Editing a nanobody against a bacterial thioredoxin family protein

The target is a bacterial thioredoxin family protein: MDILILATKNCAHRPILERELKDLDVNYKVKYVEDDPEAMEKYQIRNSPNLVVNEEVVFRASPDASLPTDEELENYLNK

The starting nanobody, numbered sequentially along its chain: QVQLVESGGGLVQPGGSLRLSCAASGIISSVLFTGWYRQAPGKQRELVARSTILGETEYADSVKGRFTISRDNDKSTVYLQMNSLKPEDTAVYYCNIGWIGPSGEEIEESWGQGTQVTVSS

Structure prediction before any mutation:
Amino acid sequence: MDILILATKNCAHRPILERELKDLDVNYKVKYVEDDPEAMEKYQIRNSPNLVVNEEVVFRASPDASLPTDEELENYLNK
Amino acid sequence: QVQLVESGGGLVQPGGSLRLSCAASGIISSVLFTGWYRQAPGKQRELVARSTILGETEYADSVKGRFTISRDNDKSTVYLQMNSLKPEDTAVYYCNIGWIGPSGEEIEESWGQGTQVTVSS
């Protein structure tokens, strides 16, 4: 299972998402749109943070939700 | 609310040069990408040039070697240097800037209103 957080560098919610993944004992990578415009374009990133599982975006931050719920995370990660 | 103001368009003879400028109001944080597009009457808008924050550039084949996209290091001003202009370059030129909004969590994209370039003898 390839887990990727795509975010901006100054995203306040990215560290919270990282802690939630660490609490679930999963390994993940972080990429920043500032350092990887190709990833930003590939996944059509317009908000931060985003969660990508096996090259599919499963969560995109929006004005309605800056982070997934604990239940949503467990579902995305088969926990 | 970011506004983009293009300038530098006009009427020029074939073989001439123009430099288009695109100045952004209110852009404070990181610019992620910049671009120039053009639209001739009856045609779809097409990419002319784009650049990323990492300095990678892409040009339409029809302008390669004649046009150069660049950016002012100090601020969010984007340029298109157009040399060896041809009648086929006649179009409205639009600038495009993608940038990170004030919250740090939103990527915004703005377009200018366009500037007319006419290449005619």

All structures and binding effects here are computed, not measured.

Does S30→V + F33→Y + T52→D make binding tighter, looser or the same? Tighter, by prediction, so this becomes the working design. In CDR1, V30 grazes target E34, and Y33 lies against target M40 as phenylalanine did. In CDR2, D52 keeps threonine's contact with target P37, which the binder's I53 now reaches too. A snugger fit around this target helix may help, but no single edit can take the credit.

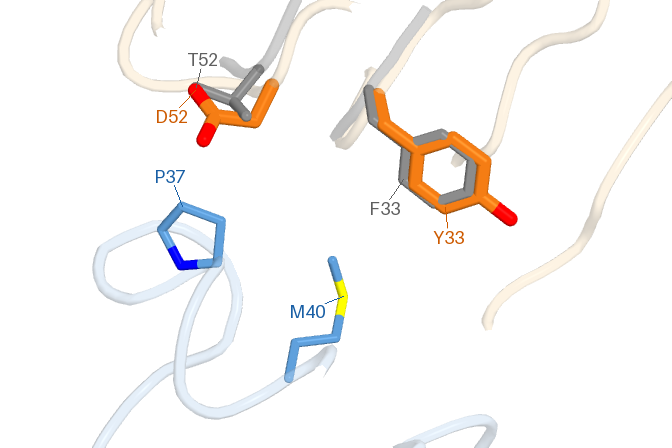
F33→Y and T52→D beside target P37 and M40, with old side chains gray, new ones orange and target residues blue. In every panel, a dashed line is a polar contact in that particular model; the text follows the consensus of the predictions, so the two can differ.

Is D52→K + I100→L + I107→G a good idea or a bad one? A bad one: predicted binding drops sharply, and no reliable complex emerges. In the working design, CDR3's I107 rests against target V33, I45 and R46, and glycine has no side chain to fill that space. The step also reverses the charge beside target P37 and reshapes the contact with target T8 and E34, so the blame may be shared.

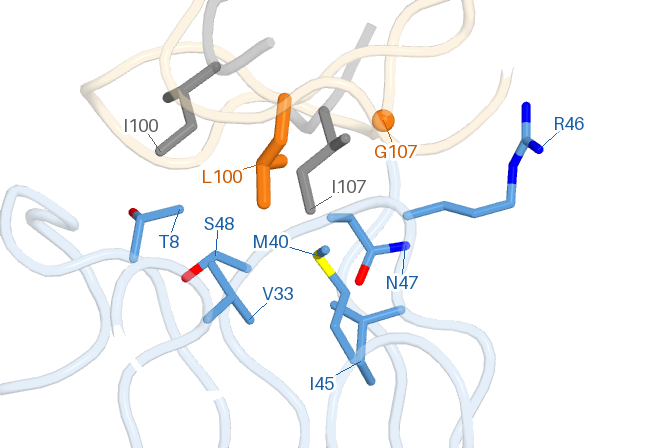
I100→L and I107→G with target T8, V33, M40, I45 and R46.

How would you describe the impact of L54→N + I100→V + E105→Y? Negative, the prediction says. N54 still meets target P37, and V100 still meets target T8 and E34. The clearest change is in CDR3, where E105 hydrogen-bonds to the target's H13 side chain and the backbone of A12 and H13. Tyrosine covers the same spot without those bonds, a plausible source of the loss.

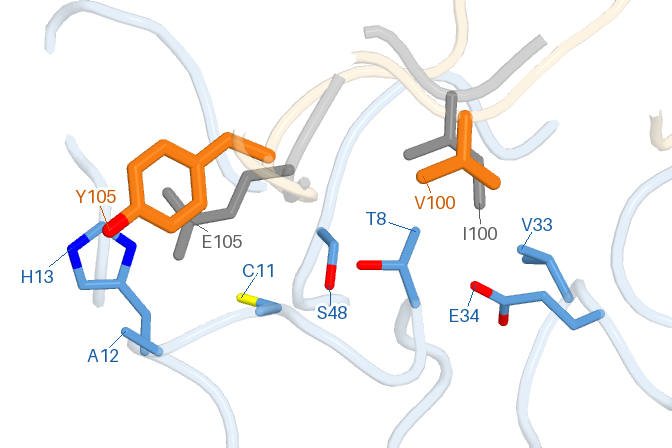
E105→Y and I100→V with target T8, A12, H13 and E34.

Following S103→G + E105→T + I107→D, how does the binder compare with the working design? It is predicted to bind far worse, with no dependable placement on the target. S103 only brushed target N10, so the other edits look more suspect. Threonine is probably too short for glutamate's hydrogen bonds, and aspartate brings charge to a largely greasy patch.

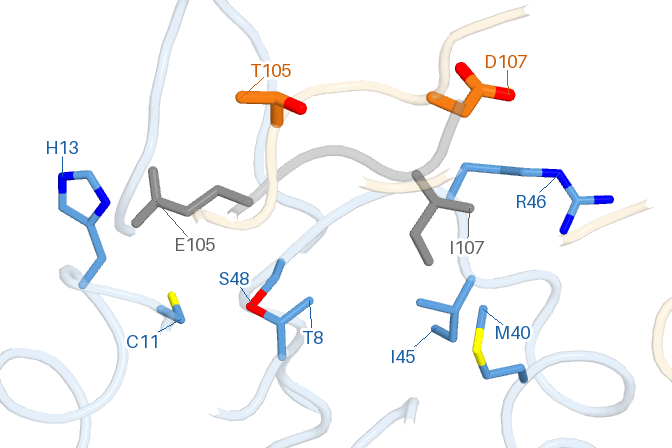
E105→T and I107→D with target H13, M40, I45 and R46.

What happens when the binder carries S29→T + E105→Y? Predicted binding deteriorates badly. Neither serine nor threonine at CDR1 position 29 holds a steady target contact. Y105 keeps the backbone-to-backbone hydrogen bond with target S48 but again loses the bonds to A12 and H13. The contacts don't explain why this drop is steeper than with the earlier tyrosine.

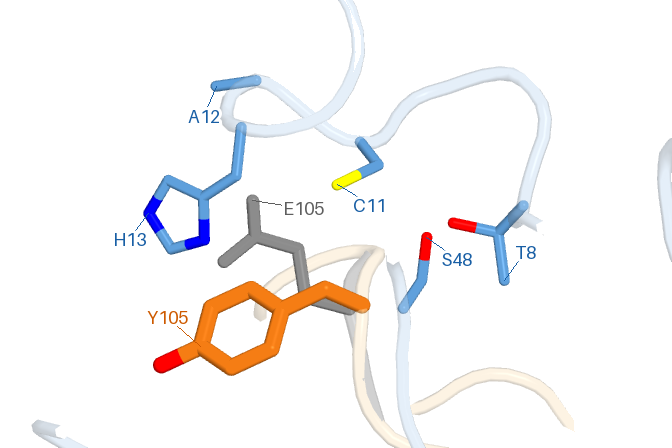
E105→Y with target C11, A12, H13 and S48.

Tighter, looser or the same with D52→S + E105→Q? Looser, in the model. S52 still touches target P37. Q105 is about the size of glutamate and still hydrogen-bonds to target H13, yet it loses the backbone bonds to A12 and H13 and the contact with C11. This suggests that charge matters, since a carboxylate suits the backbone NH groups near the start of a helix.

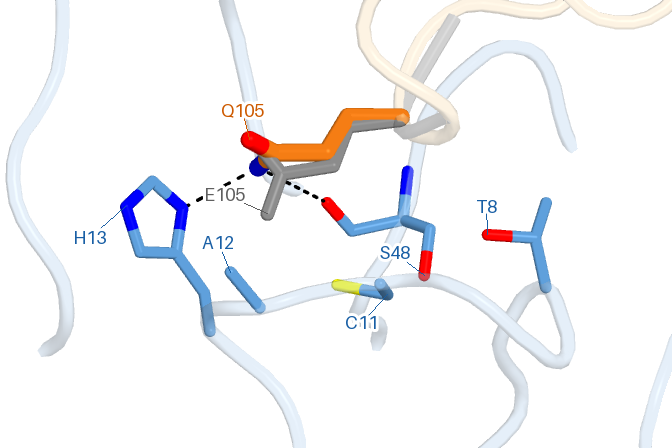
E105→Q with target C11, A12, H13 and S48.

Good idea or bad idea: R50→F + L54→F + I107→G? Bad idea; computed binding falls steeply, and the binder finds no convincing pose. Phenylalanine cannot replace the salt bridge from CDR2's R50 to target E41, position 54 gains bulk beside target P37, and position 107 again loses its side chain. Any of these could contribute.

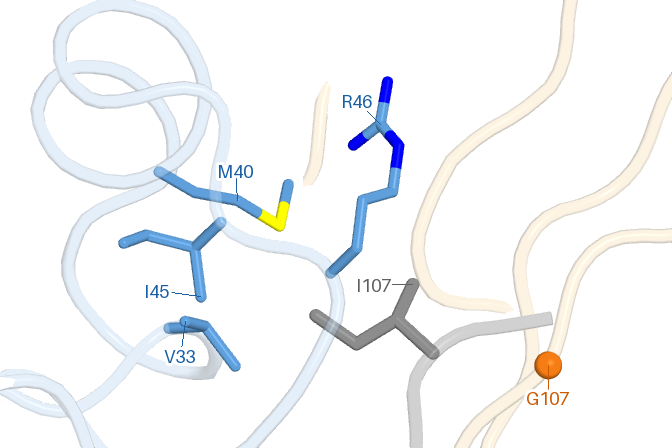
I107→G, with the variant laid onto the earlier design's pose, near target V33, M40, I45 and R46.

What is the impact of Y33→F + L54→G + G104→D? Negative, as modelled. F33 stays against target M40, but G54 all but lets go of target P37. In CDR3, D104 keeps the backbone hydrogen bond to target T8 and adds contact with N10. The binder's I107 also reaches target M40, and its E109 forms a salt bridge with target R46. These gains apparently don't offset the costs, perhaps including the lost leucine packing.

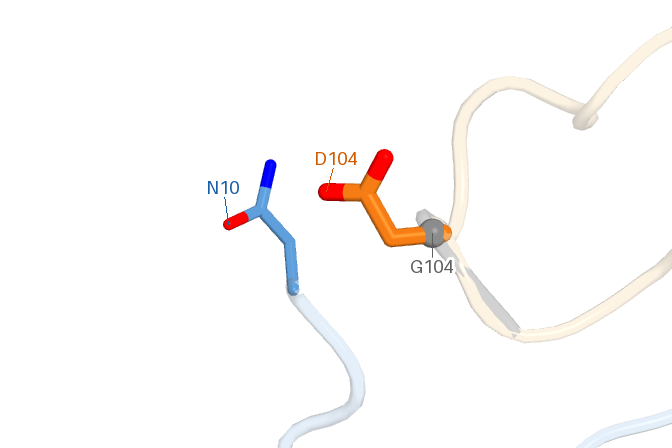
G104→D beside target N10.

How does G98→I + E106→S compare with the working design? It is predicted to bind better, and becomes the new working design. Both CDR3 edits sit at the margins: I98 makes a faint new contact with target M40, and S106 skims target R46 and N47 as glutamate did. Elsewhere, the binder's I107 leaves target V33, while its Y33 now leans on target P37 and hydrogen-bonds to that residue's backbone and to E41. The gain may therefore be indirect, through a better seated tyrosine.

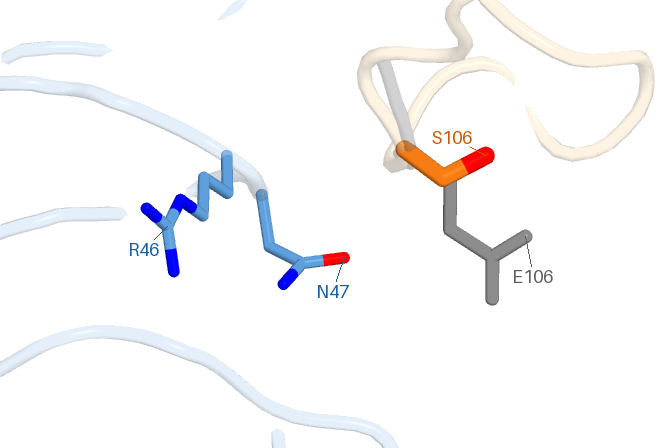
E106→S beside target R46 and N47.

What happens to binding with V30→I + I100→L + G104→D? The prediction is that it weakens. I30 presses more fully on target E34, L100 keeps the contacts with target T8 and E34, and D104 adds a hydrogen bond to target N10. Only the binder's Y33 loses something, its packing against target E41. The contacts hardly explain the result, though position 104 may prefer glycine's flexible backbone.

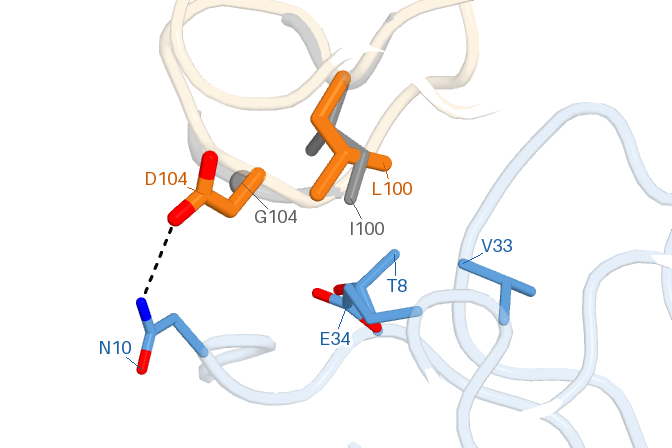
I100→L and G104→D with target T8, N10, V33 and E34.

What is the verdict on Y33→L + E105→Y? Looser predicted binding. L33 still touches target M40 and E41 but, lacking a hydroxyl, forms neither of tyrosine's hydrogen bonds and no longer meets P37. Y105 again gives up the bonds to target A12 and H13. At both sites, packing alone seems a poor substitute for well placed polar groups.

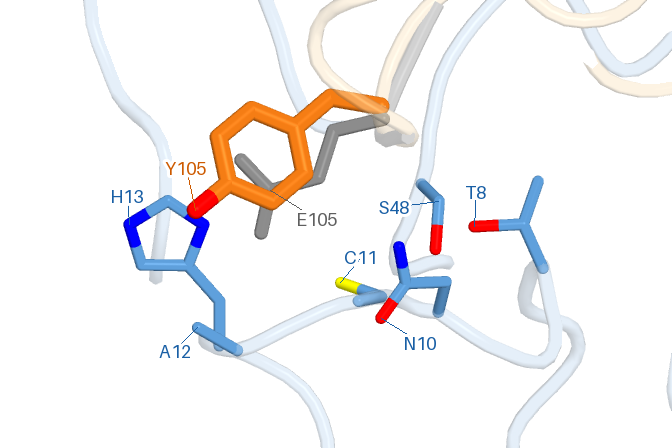
E105→Y with target N10, C11, A12, H13 and S48.

Is D52→Y + E105→Y a good idea for binding? No, predicted affinity falls a long way. Y52 hydrogen-bonds to target E41, but the binder's Y33 loses its hold on target P37 and its packing against E41, as though the new ring crowds it. The binder's E56 also comes close to target E38, pairing like charges. Meanwhile, Y105 lacks glutamate's side-chain hydrogen bonds.

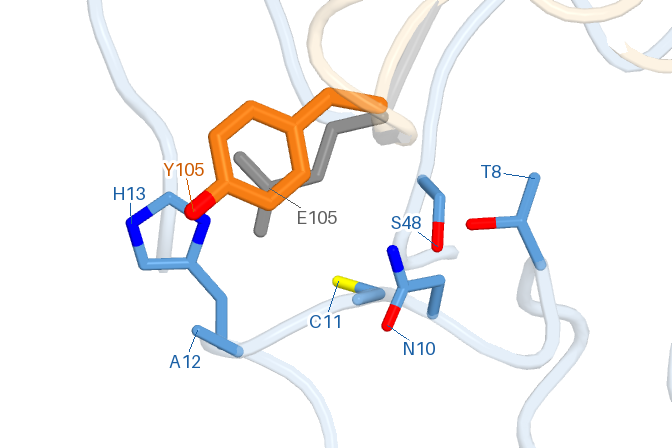
E105→Y with target T8, C11, A12, H13 and S48.

How would you rate the impact of Y33→T + E105→K? Strongly negative, by prediction. The short T33 scarcely reaches target M40, and the salt bridge between binder R50 and target E41 disappears. K105 retains only the backbone bond with target S48, as might be expected of a positive charge at a site that accommodates a carboxylate.

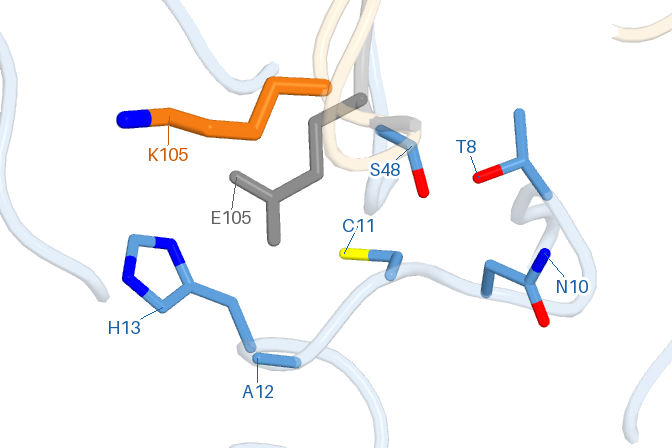
E105→K with target C11, A12, H13 and S48.

Following L32→I + I53→E, how does the binder compare? It binds worse than the working design in the model. In CDR1, I32 keeps target V33 and M40 but loses E34. In CDR2, isoleucine lay against target E34 and P37, whereas E53 makes no lasting contact, possibly repelled by this acidic surface. The binder's L54 also leaves target P37, and its Y33 loses the hydrogen bond there, although I98 settles closer to target M40.

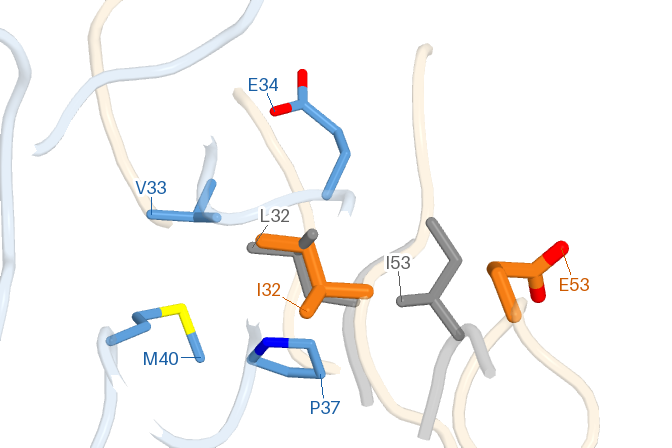
L32→I and I53→E with target V33, E34, P37 and M40.

What happens when the binder carries L32→P + S106→D? Computed binding deteriorates greatly. P32, like isoleucine, keeps target V33 and M40 and misses E34. D106 gains a hydrogen bond to target N47, and the binder's I107 regains target V33. So modest a contact loss doesn't explain the size of the drop; proline may strain CDR1.

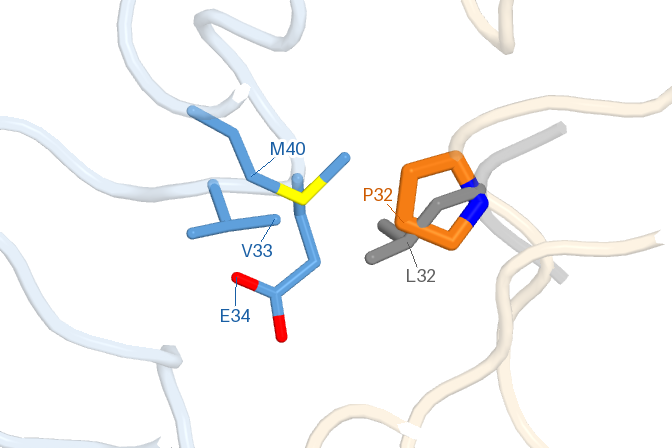
L32→P with target V33, E34 and M40.

Tighter, looser or the same with Y33→I + D52→R + I107→D? Much looser, by prediction, and no trustworthy complex forms. The step removes tyrosine's hydroxyl, puts a long positive side chain beside target P37, and places a charge where isoleucine met target M40, I45 and R46. Every variant replacing I107 has lost its pose, though always alongside other edits.

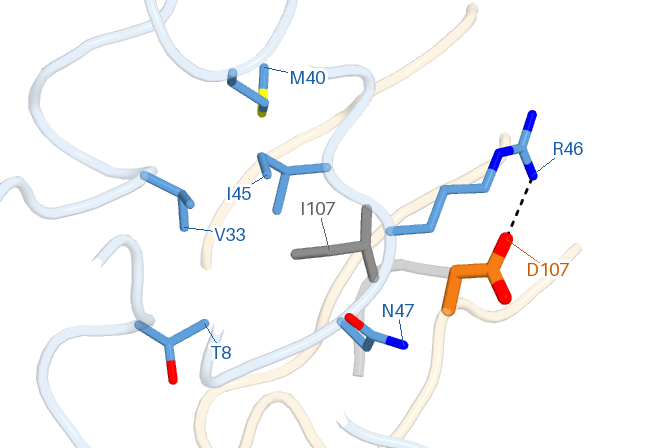
I107→D with target V33, M40, I45 and R46.

Good idea or bad idea: Y33→F + D52→Y? Bad idea, as predicted binding drops. F33 keeps target M40 and E41 but loses its hydrogen bonds and the contact with P37. Y52 bonds to target E41 instead, yet binder E56 again approaches target E38, while binder I53 slips off target E34 and L54 off P37. A bulky ring at position 52 seems to unsettle CDR2.

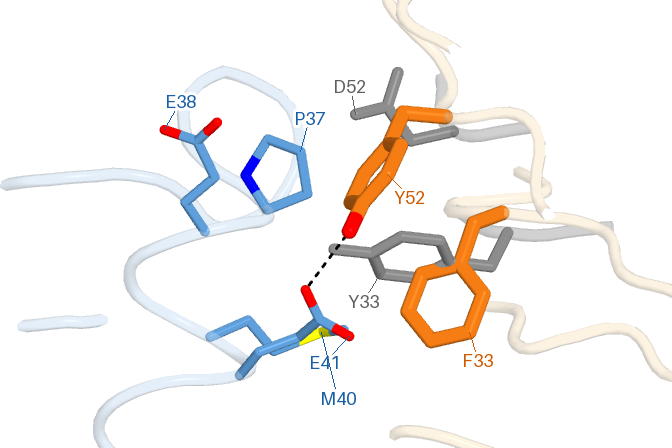
Y33→F and D52→Y with target P37, E38, M40 and E41.

The best design overall carries S30→V + F33→Y + T52→D + G98→I + E106→S. It is predicted to bind far better than the starting nanobody, with a confidently modelled interface.

Its sequence is: QVQLVESGGGLVQPGGSLRLSCAASGIISVVLYTGWYRQAPGKQRELVARSDILGETEYADSVKGRFTISRDNDKSTVYLQMNSLKPEDTAVYYCNIIWIGPSGESIEESWGQGTQVTVSS

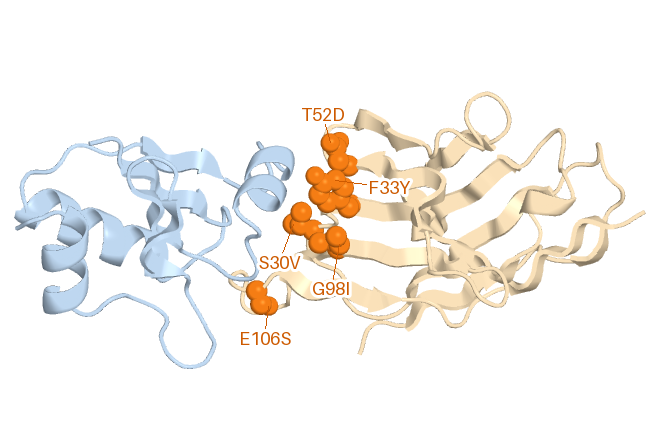
The final complex, with the target pale blue, the binder pale orange and side chains that differ from the start as orange spheres.

So what does this target want? Since edits always came in groups, single-position lessons are inferences, but the predictions favor two anchors in CDR3. One is glutamate at 105, hydrogen-bonded to target A12 and H13. The other is a hydrophobic side chain at 107, here isoleucine, against target M40, I45 and R46. Their backbones also bond to target S48 and R46, respectively. Nearby, the predictions favor keeping binder I100 and G104 against target T8.

Around the target helix bearing P37, M40 and E41, they favor tyrosine at binder position 33, to both pack and hydrogen-bond, and arginine at 50 for the salt bridge. A compact D52 and the hydrophobic L32, I53 and L54 complete the fit over target V33, E34, P37 and M40.

The predictions argue against replacing E105, even with glutamine, and against glycine or aspartate at 107, bulky or positive residues at 52, glutamate at 53 and proline at 32. An extra hydrogen bond at the rim is no guarantee of better predicted binding, especially when the established contacts loosen.